Mutating an antibody against a Fido domain-containing protein

The target was a Fido domain-containing protein from the FCB group of bacteria: MKNEIQYISFDEVLIVYQKTIEKSGGGFSGIRDKGGIESALNFIQNDLYYPDFIAKLSYLVFRFCSGHFFNDGNKRIALTLGVYFLHKNGHYWASVQFMQRMEAIVYHIAASHIGNDLLHRIIHCIVDCQDFEESLQIKIAHAMAKGELYDETE

The starting binder was an antibody Fv, made of heavy-chain and light-chain variable domains: VH: QVQLQQSGPRLVRPSQTLSLTCAISGDSITKLYTTWSWIRQSPSRGLEWLGRTLYYYEWRNKYAVSVESRITVNPDTSRNQFTLQLNSVTPEDTALYYCARAPPDPGDGTLLDYWGQGTLVTVSS VL: QSALTQPASVSGSPGQSITISCTGTSSDIGGGYYVHWYQQHPDKAPKVLLYENSKRASGVSSRFSGSKSGNTASLTISGLQAEDQADYHCQSLTSSSEIVFGGGTKLTVL

The predicted pose of the binder on its target:
Amino acid sequence: MKNEIQYISFDEVLIVYQKTIEKSGGGFSGIRDKGGIESALNFIQNDLYYPDFIAKLSYLVFRFCSGHFFNDGNKRIALTLGVYFLHKNGHYWASVQFMQRMEAIVYHIAASHIGNDLLHRIIHCIVDCQDFEESLQIKIAHAMAKGELYDETE
Amino acid sequence: QVQLQQSGPRLVRPSQTLSLTCAISGDSITKLYTTWSWIRQSPSRGLEWLGRTLYYYEWRNKYAVSVESRITVNPDTSRNQFTLQLNSVTPEDTALYYCARAPPDPGDGTLLDYWGQGTLVTVSS
Amino acid sequence: QSALTQPASVSGSPGQSITISCTGTSSDIGGGYYVHWYQQHPDKAPKVLLYENSKRASGVSSRFSGSKSGNTASLTISGLQAEDQADYHCQSLTSSSEIVFGGGTKLTVL
Repeated sequence: MKNEIQYISFDEVLIVYQKTIEKSGGGFSGIRDKGGIESALNFIQNDLYYPDFIAKLSYLVFRFCSGHFFNDGNKRIALTLGVYFLHKNGHYWASVQFMQRMEAIVYHIAASHIGNDLLHRIIHCIVDCQDFEESLQIKIAHAMAKGELYDETE
Repeated sequence: QVQLQQSGPRLVRPSQTLSLTCAISGDSITKLYTTWSWIRQSPSRGLEWLGRTLYYYEWRNKYAVSVESRITVNPDTSRNQFTLQLNSVTPEDTALYYCARAPPDPGDGTLLDYWGQGTLVTVSS
Repeated sequence: QSALTQPASVSGSPGQSITISCTGTSSDIGGGYYVHWYQQHPDKAPKVLLYENSKRASGVSSRFSGSKSGNTASLTISGLQAEDQADYHCQSLTSSSEIVFGGGTKLTVL
């Protein structure tokens, strides 16, 4: 089971970074915390903390949205890595839908409006290719409304 | 604010079971990916992590190898608390015991961000 | 389990800089696992000082800095002040997913 998950390597993160931040043209000038990236890519493999694919995908998205690993593009990189992790592990239909379904959500992860518990529920539905049930939709809407209030006061 | 409040007896006789409770306020013991640990401190060994429990739809425990044959960490969802049981204690188990929380961020479940007040447990006849 | 090695004590005068080392193995610090640092004043529980190798906890002065290279992490305190007198503990995770601490370092400020 654990030897069946195909993990993302650091080199693969670099490829995603370059394609996401086309203006950099190469190099690693926009990486702010290389050690944090390496640590996250290692820790995602720890089944004692992240026992299954849903937990691991949730961790990946959360860390890359919130970890400040890059000077710019963290949210887009998190989305792209999420698509790649799904695709690499045979969740092809979920991977096609991931960008569209998560686009607004990652802004609220980065702003700390959506925490790990809510993100886990969202990821579970996406991996299983299920619509968000009404109770989940309400929780997401409340989290996003909280962000709109804070953003308006800036 | 998250607070961890410890309770339990401070004197335990050799061969008995040491039992301590950590009550949580300001957070939920069923928060996903958050770990709830027991740590002890003595002059001879310094800080020593004993074990933790973690909720991911089931309770998942990990114990330090040094005590794994004698330790149990028990979560109690209804009271929002977790307990330490350390069986067959000897005077070498005399220490200041702490409970602590480690959230998934920061620190990936390894950063002990809130600690209980500490309970000095003496094991003697 | 492996203990992380710290000096038992370090001392310095106000205004000086000091460094506390924390040395592990390839199975913990050298294996790419985070190092966290805790400050502990007498009769108090430890509190987070630095986390994830070098990040400062909220309210911690920029006089505190951390780094990690190979099997060794370092805590540097610049501009020593009397309130810095405390015990300092490093922590990492092992490849067997156990949390491990250093032996602790007592800092004395003259």

The site included the target's Leu48 to Asp52 loop and helical residues such as Phe43, Arg63, Asp117 and His120, mixing aromatic and charged side chains. All structures and binding effects here were calculated, and would need to be confirmed by experiment. Numbering runs sequentially along each chain and follows no antibody scheme. Each round was built on, and compared with, the parent sequence, meaning the best design so far.

Round 1 combined heavy-chain Tyr33Met + Arg52Trp + Arg60Met with light-chain Tyr34Thr, and the predicted interface was far less stable. Heavy-chain Tyr33 had rested against target Tyr50, Ala55 and Asn116 and hydrogen-bonded to His120. Heavy-chain Arg52 had bonded to the target's Leu48 backbone, heavy-chain Arg60 had touched target Pro51, and light-chain Tyr34 had bonded to target Arg63. The mutant could not be placed reliably, and no single mutation could be blamed.

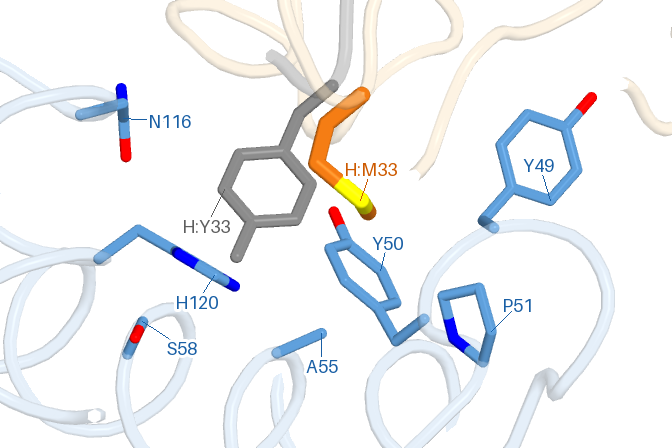
Heavy-chain Tyr33Met, with the old side chain in gray, the new one in orange, and target residues including Tyr50, Ala55 and His120 in blue. These views use one predicted model apiece and draw its polar contacts as dashes; a bond that most other predictions lack is treated as absent in the text.

Round 2 evaluated heavy-chain Tyr33Lys, which badly hurt predicted binding. No dependable bound arrangement emerged. A flexible, charged lysine was probably a poor substitute for a flat ring among target Tyr50, Ala55 and His120.

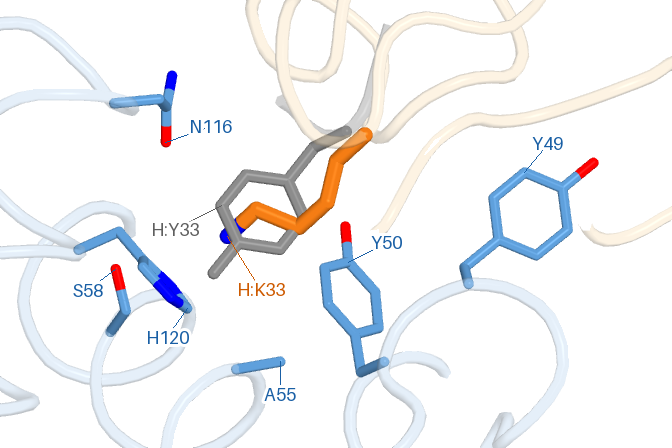
Heavy-chain Tyr33Lys near target Tyr50, Ala55 and His120.

In round 3, heavy-chain Tyr33Asn severely undermined the modelled interaction, again leaving the antibody's position uncertain. Asparagine can form hydrogen bonds, but presumably lacked the reach and broad surface that tyrosine had offered target His120 and its neighbours.

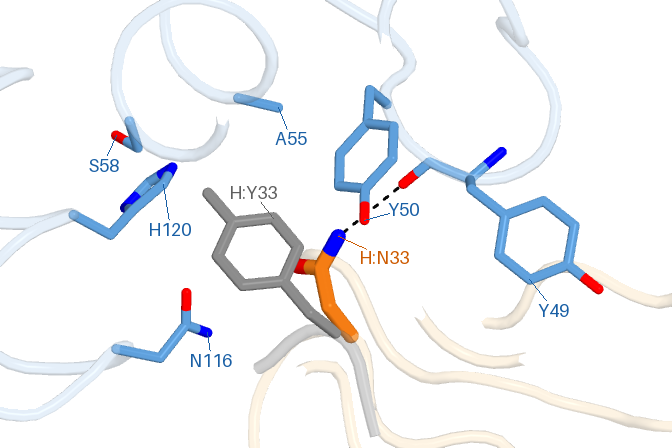
Heavy-chain Tyr33Asn near target Tyr50, Asn116 and His120.

After heavy-chain Lys31Ala + Leu32Asn + Tyr56Phe + Asp108Met in round 4, the computed interface was much less stable. Heavy-chain Asp108 had formed a salt bridge with target Arg63 and a hydrogen bond with Tyr59, while heavy-chain Tyr56 had bonded to target Asp52. Heavy-chain Leu32 had lain against target Asp117 and His120, and heavy-chain Lys31 had grazed that aspartate. Losing the carboxylate and hydroxyl may have mattered, but no trustworthy complex emerged and the effects could not be separated.

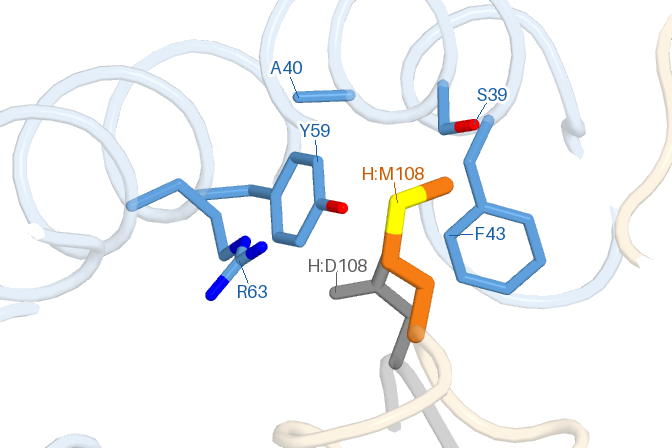
Heavy-chain Asp108Met near target Phe43, Tyr59 and Arg63.

Round 5 evaluated heavy-chain Tyr33Met + Arg60Lys + Pro104Ile with light-chain Tyr34His, which greatly hurt predicted binding. Three positions recurred from round 1, joined by heavy-chain Pro104, which had met target Asn116. The new contacts could not be established. Given rounds 2 and 3, losing heavy-chain Tyr33 may have been enough.

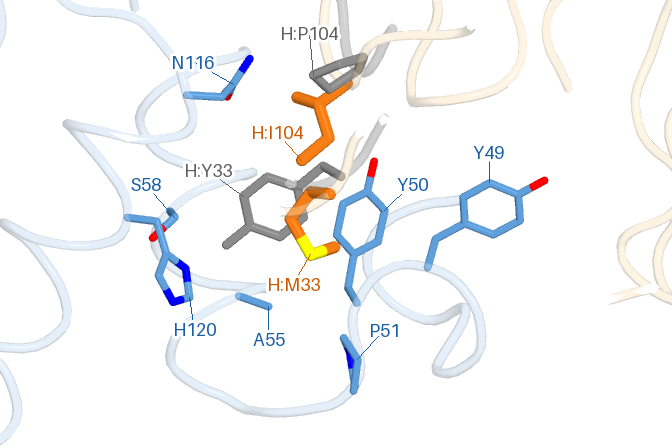
Heavy-chain Tyr33Met + Pro104Ile near target Tyr50, Asn116 and His120.

With heavy-chain Lys31Asn in round 6, the predicted strength of the interaction was essentially undisturbed. Lysine had only brushed target Asp117, and asparagine made no lasting contact, suggesting a peripheral position. Heavy-chain Leu32 and Tyr33 lost their hydrogen bonds to the target without evident cost. The mutation was not kept.

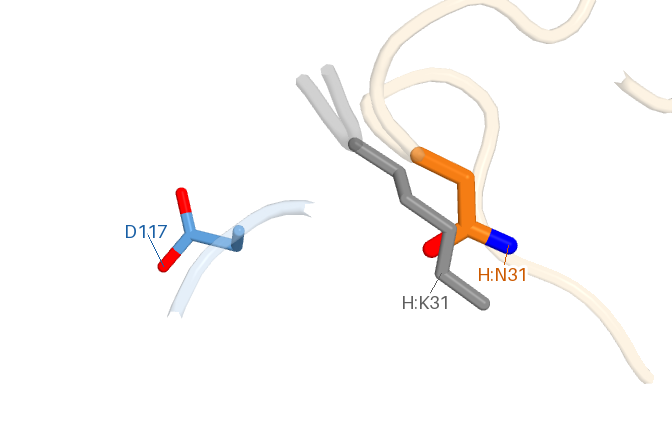
Heavy-chain Lys31Asn beside target Asp117.

After heavy-chain Leu32Phe in round 7, the interface was predicted to be more stable. Phenylalanine preserved the backbone hydrogen bond to target Asp117 and the contact with His120, although packing against Asp117 lapsed. An aromatic ring may have suited the flat histidine better than branched leucine did. This design became the parent sequence.

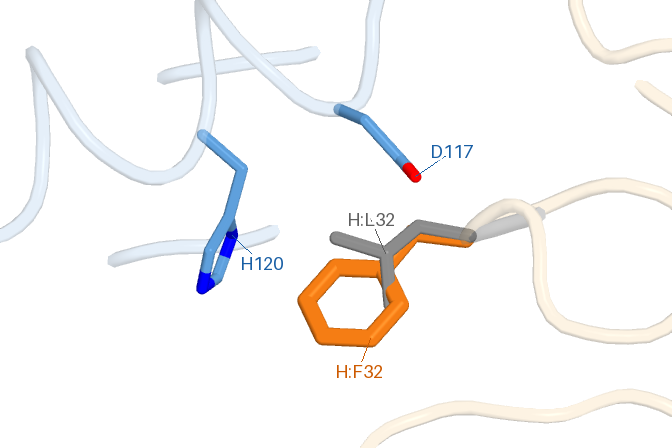
Heavy-chain Leu32Phe beside target Asp117 and His120.

Round 8 evaluated heavy-chain Tyr33Thr, which sharply reduced predicted binding. No convincing complex formed in the model. Short, branched threonine probably could not fill the space between target Tyr50 and His120, further evidence that the tyrosine's shape mattered.

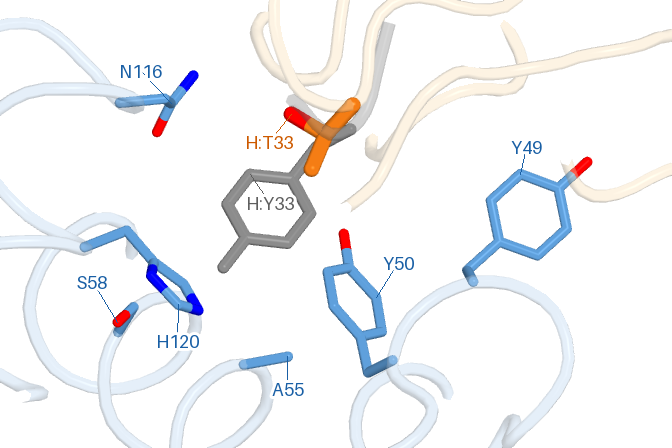
Heavy-chain Tyr33Thr near target Tyr50, Ala55 and His120.

In round 9, heavy-chain Tyr56Ser strongly undermined the computed interaction. The tyrosine had lain across target Pro51, Asp52, Ala55 and His120 and hydrogen-bonded to Asp52, whereas the mutant had no well-defined placement. Serine retained a hydroxyl, but likely needed the ring to position it and cover this patch.

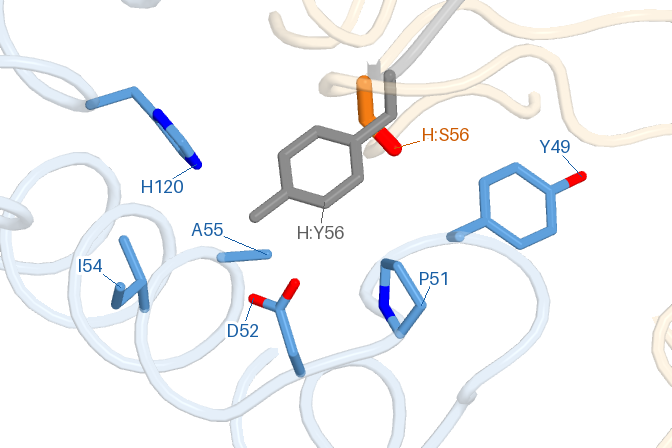
Heavy-chain Tyr56Ser near target Pro51, Asp52, Ala55 and His120.

Round 10 joined heavy-chain Thr35Phe to light-chain Gly31Tyr + Tyr34Leu + Ser96Phe, and the modelled interface was more stable. Heavy-chain Phe35 met target Tyr49, as threonine had. Light-chain Tyr31 kept glycine's backbone hydrogen bond to target Asn42 and added packing there. Light-chain Leu34 gave up the bond to target Arg63 and only skimmed Ser39, while light-chain Phe96 gained a faint contact with target Leu48.

Nearby contacts shifted too: heavy-chain Tyr33 moved its hydrogen bond from target His120 to the Tyr49 backbone, and heavy-chain Tyr56 gained one to target His120. Added aromatic surface may have outweighed the losses, though no mutation could be credited alone. All four entered the parent sequence.

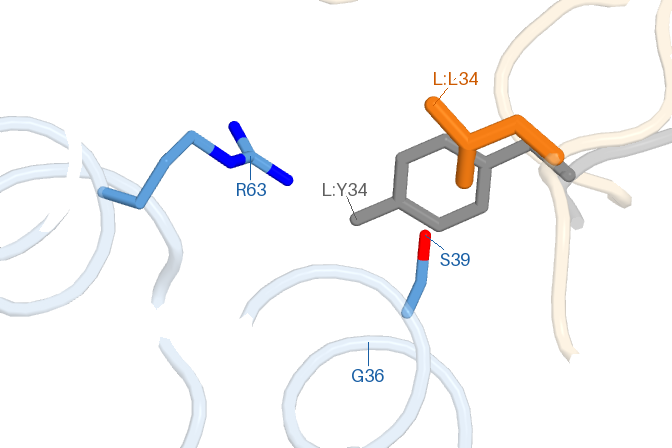
Light-chain Tyr34Leu near target Gly36, Ser39 and Arg63.

Round 11 evaluated light-chain Tyr31Arg, which hurt predicted binding. The backbone hydrogen bond to target Asn42 survived, but the packing disappeared. Since glycine, tyrosine and arginine all made that bond, the ring's contact was the likely difference.

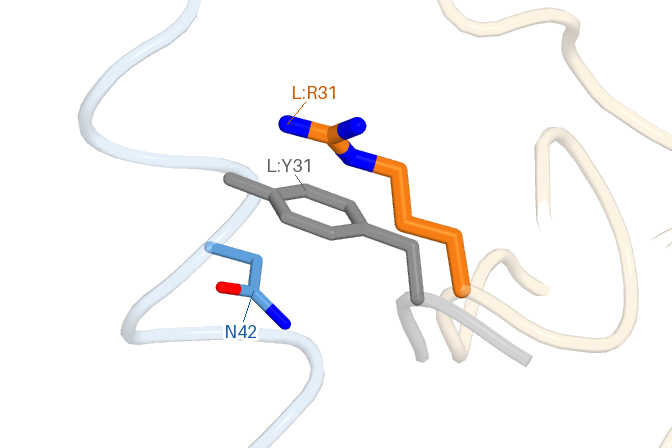
Light-chain Tyr31Arg beside target Asn42.

In round 12, heavy-chain Phe32Ile + Tyr57Met + Pro104Gln with light-chain Ser97Thr greatly undermined the predicted interaction. Heavy-chain Ile32 kept the same target partners, but heavy-chain Met57 lost tyrosine's hydrogen bond to target His124 and merely grazed Asp52. Light-chain Thr97 touched target Asn46 without serine's hydrogen bond or its Leu48 contact. A new bond from heavy-chain Gln104 to target Asn116 apparently did not compensate.

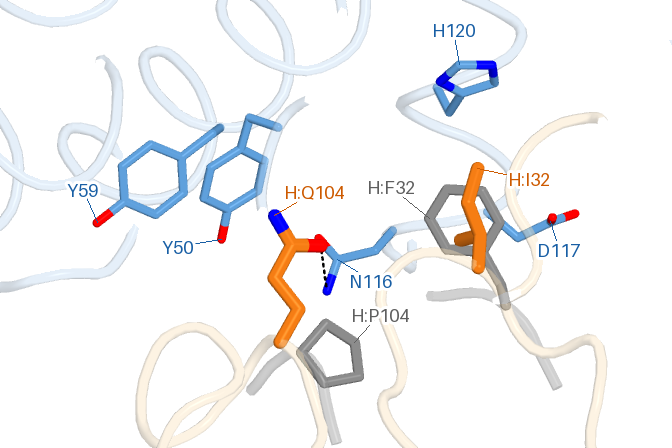
Heavy-chain Phe32Ile + Pro104Gln near target Asn116, Asp117 and His120.

After light-chain Tyr33Trp in round 13, the computed interface was less stable. This light-chain tyrosine had leaned on target Phe43, and tryptophan reached both Phe43 and Asn42. The contacts did not explain the decline, although the bulkier ring may have fitted awkwardly.

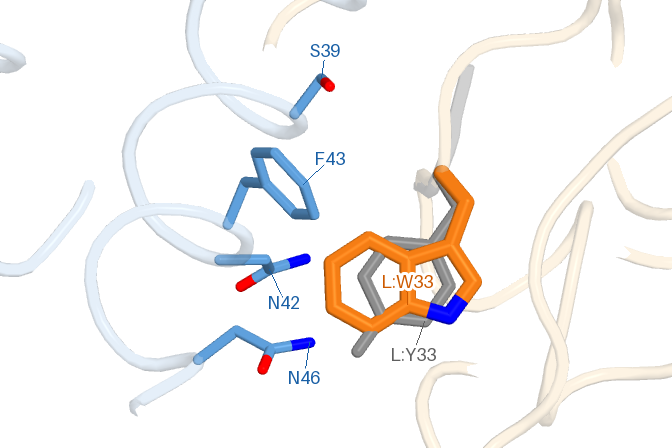
Light-chain Tyr33Trp near target Asn42, Phe43 and Asn46.

Round 14 evaluated heavy-chain Phe32Arg + Tyr57Thr + Asp105Trp + Thr110Phe, which severely hurt predicted binding. Heavy-chain Arg32 gained a salt bridge to target Asp117 but approached the like-charged Arg121, possibly offsetting the attraction. Heavy-chain Thr57 lost the bond to target His124. Heavy-chain Trp105 still met target Phe62, and heavy-chain Phe110 kept target Phe43 but lost Tyr49. Any of these mutations could have contributed.

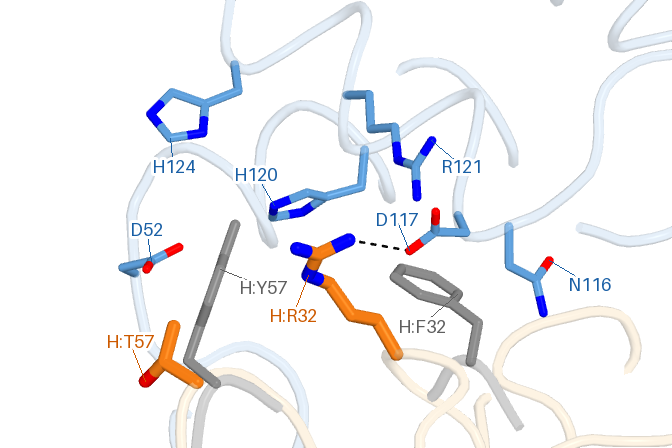
Heavy-chain Phe32Arg + Tyr57Thr near target Asp117, His120, Arg121 and His124.

In round 15, heavy-chain Phe35Tyr undermined the modelled interaction. The ring stayed against target Tyr49 and gained a hydrogen bond to its backbone, while heavy-chain Tyr56 lost contact with target Ala55. Burying a hydroxyl means stripping away its water, and the new bond may not have repaid that cost and the nearby disturbance.

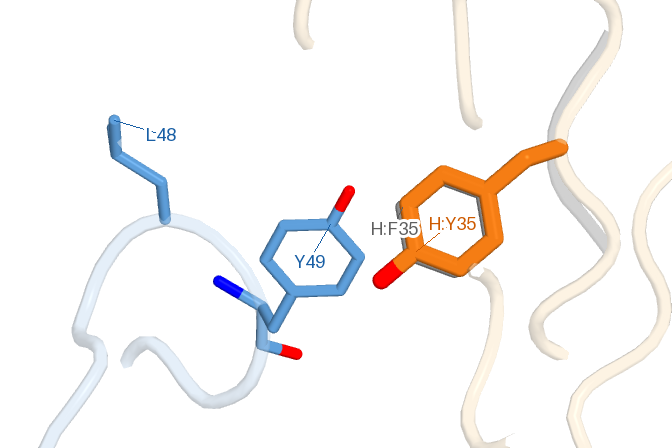
Heavy-chain Phe35Tyr beside target Leu48 and Tyr49.

After heavy-chain Leu54Phe in round 16, the predicted interface was more stable. Leucine had made no persistent contact in the parent sequence, whereas phenylalanine lightly touched target Leu48, Tyr49 and Pro51. Heavy-chain Phe32 and Tyr33 regained their respective hydrogen bonds to target Asp117 and His120 while giving up other contacts, so the benefit may have come partly from reseating neighbours. The mutation joined the parent sequence.

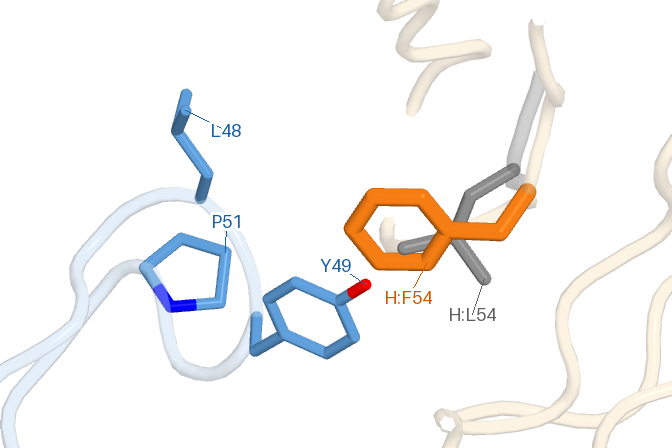
Heavy-chain Leu54Phe near target Leu48, Tyr49 and Pro51.

Round 17 evaluated heavy-chain Pro104Ala, which neither clearly helped nor hurt predicted binding. Alanine kept the contact with target Asn116, which heavy-chain Tyr33 now also met. The proline ring seemed dispensable, but the parent sequence stayed unchanged.

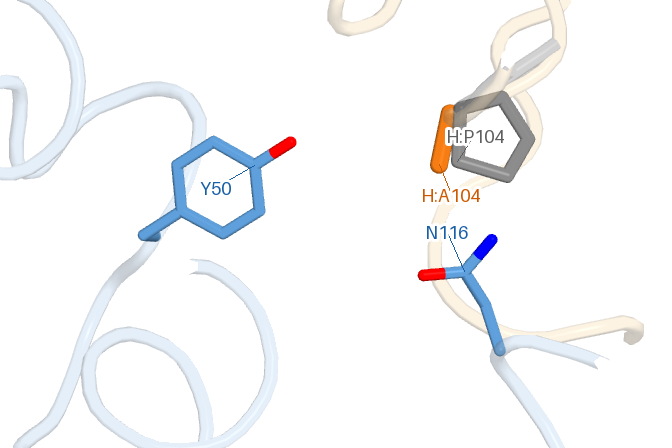
Heavy-chain Pro104Ala near target Tyr50 and Asn116.

The best design carried heavy-chain Leu32Phe + Thr35Phe + Leu54Phe and light-chain Gly31Tyr + Tyr34Leu + Ser96Phe. It had a confidently modelled interface and was predicted to bind far better than the starting antibody.

Its sequence was: VH: QVQLQQSGPRLVRPSQTLSLTCAISGDSITKFYTFWSWIRQSPSRGLEWLGRTFYYYEWRNKYAVSVESRITVNPDTSRNQFTLQLNSVTPEDTALYYCARAPPDPGDGTLLDYWGQGTLVTVSS VL: QSALTQPASVSGSPGQSITISCTGTSSDIGYGYLVHWYQQHPDKAPKVLLYENSKRASGVSSRFSGSKSGNTASLTISGLQAEDQADYHCQSLTSFSEIVFGGGTKLTVL

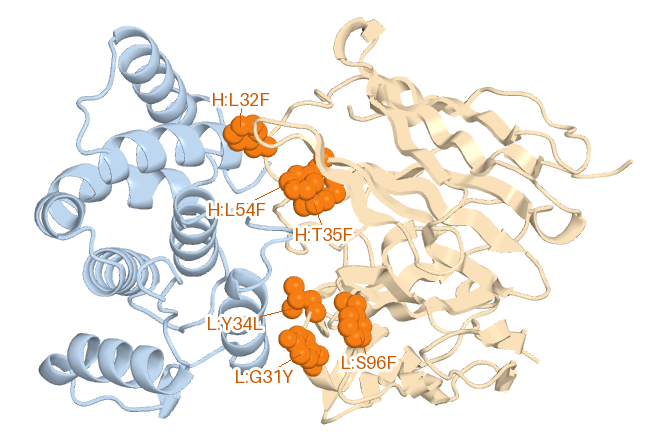
The whole final complex, with the target in pale blue, the binder in pale orange, and side chains that differ from the start as orange spheres.

Overall, the predictions favored aromatic side chains over the target's Leu48 to Asp52 loop and His120. Heavy-chain Tyr33 and Tyr56 were the clearest anchors, tolerating none of the single replacements tried. Phenylalanine was preferred to leucine at heavy-chain positions 32 and 54, and to tyrosine at 35. Near target Asn42 and Phe43, tyrosine was preferred to arginine at light-chain position 31 and to tryptophan at 33. Heavy-chain positions 31 and 104 each accepted a modest change.

The favored design also kept heavy-chain Asp105 and Asp108 and light-chain Glu52 paired with target Arg63. It retained hydrogen bonds from heavy-chain Arg52 to the target's Leu48 backbone, heavy-chain Tyr57 to target His120 and His124, and light-chain Ser97 to target Asn46, though none of these residues was tested alone. The predictions argued against replacing the anchoring rings with small or charged side chains, and against assuming that an extra hydrogen bond or a bigger ring must help.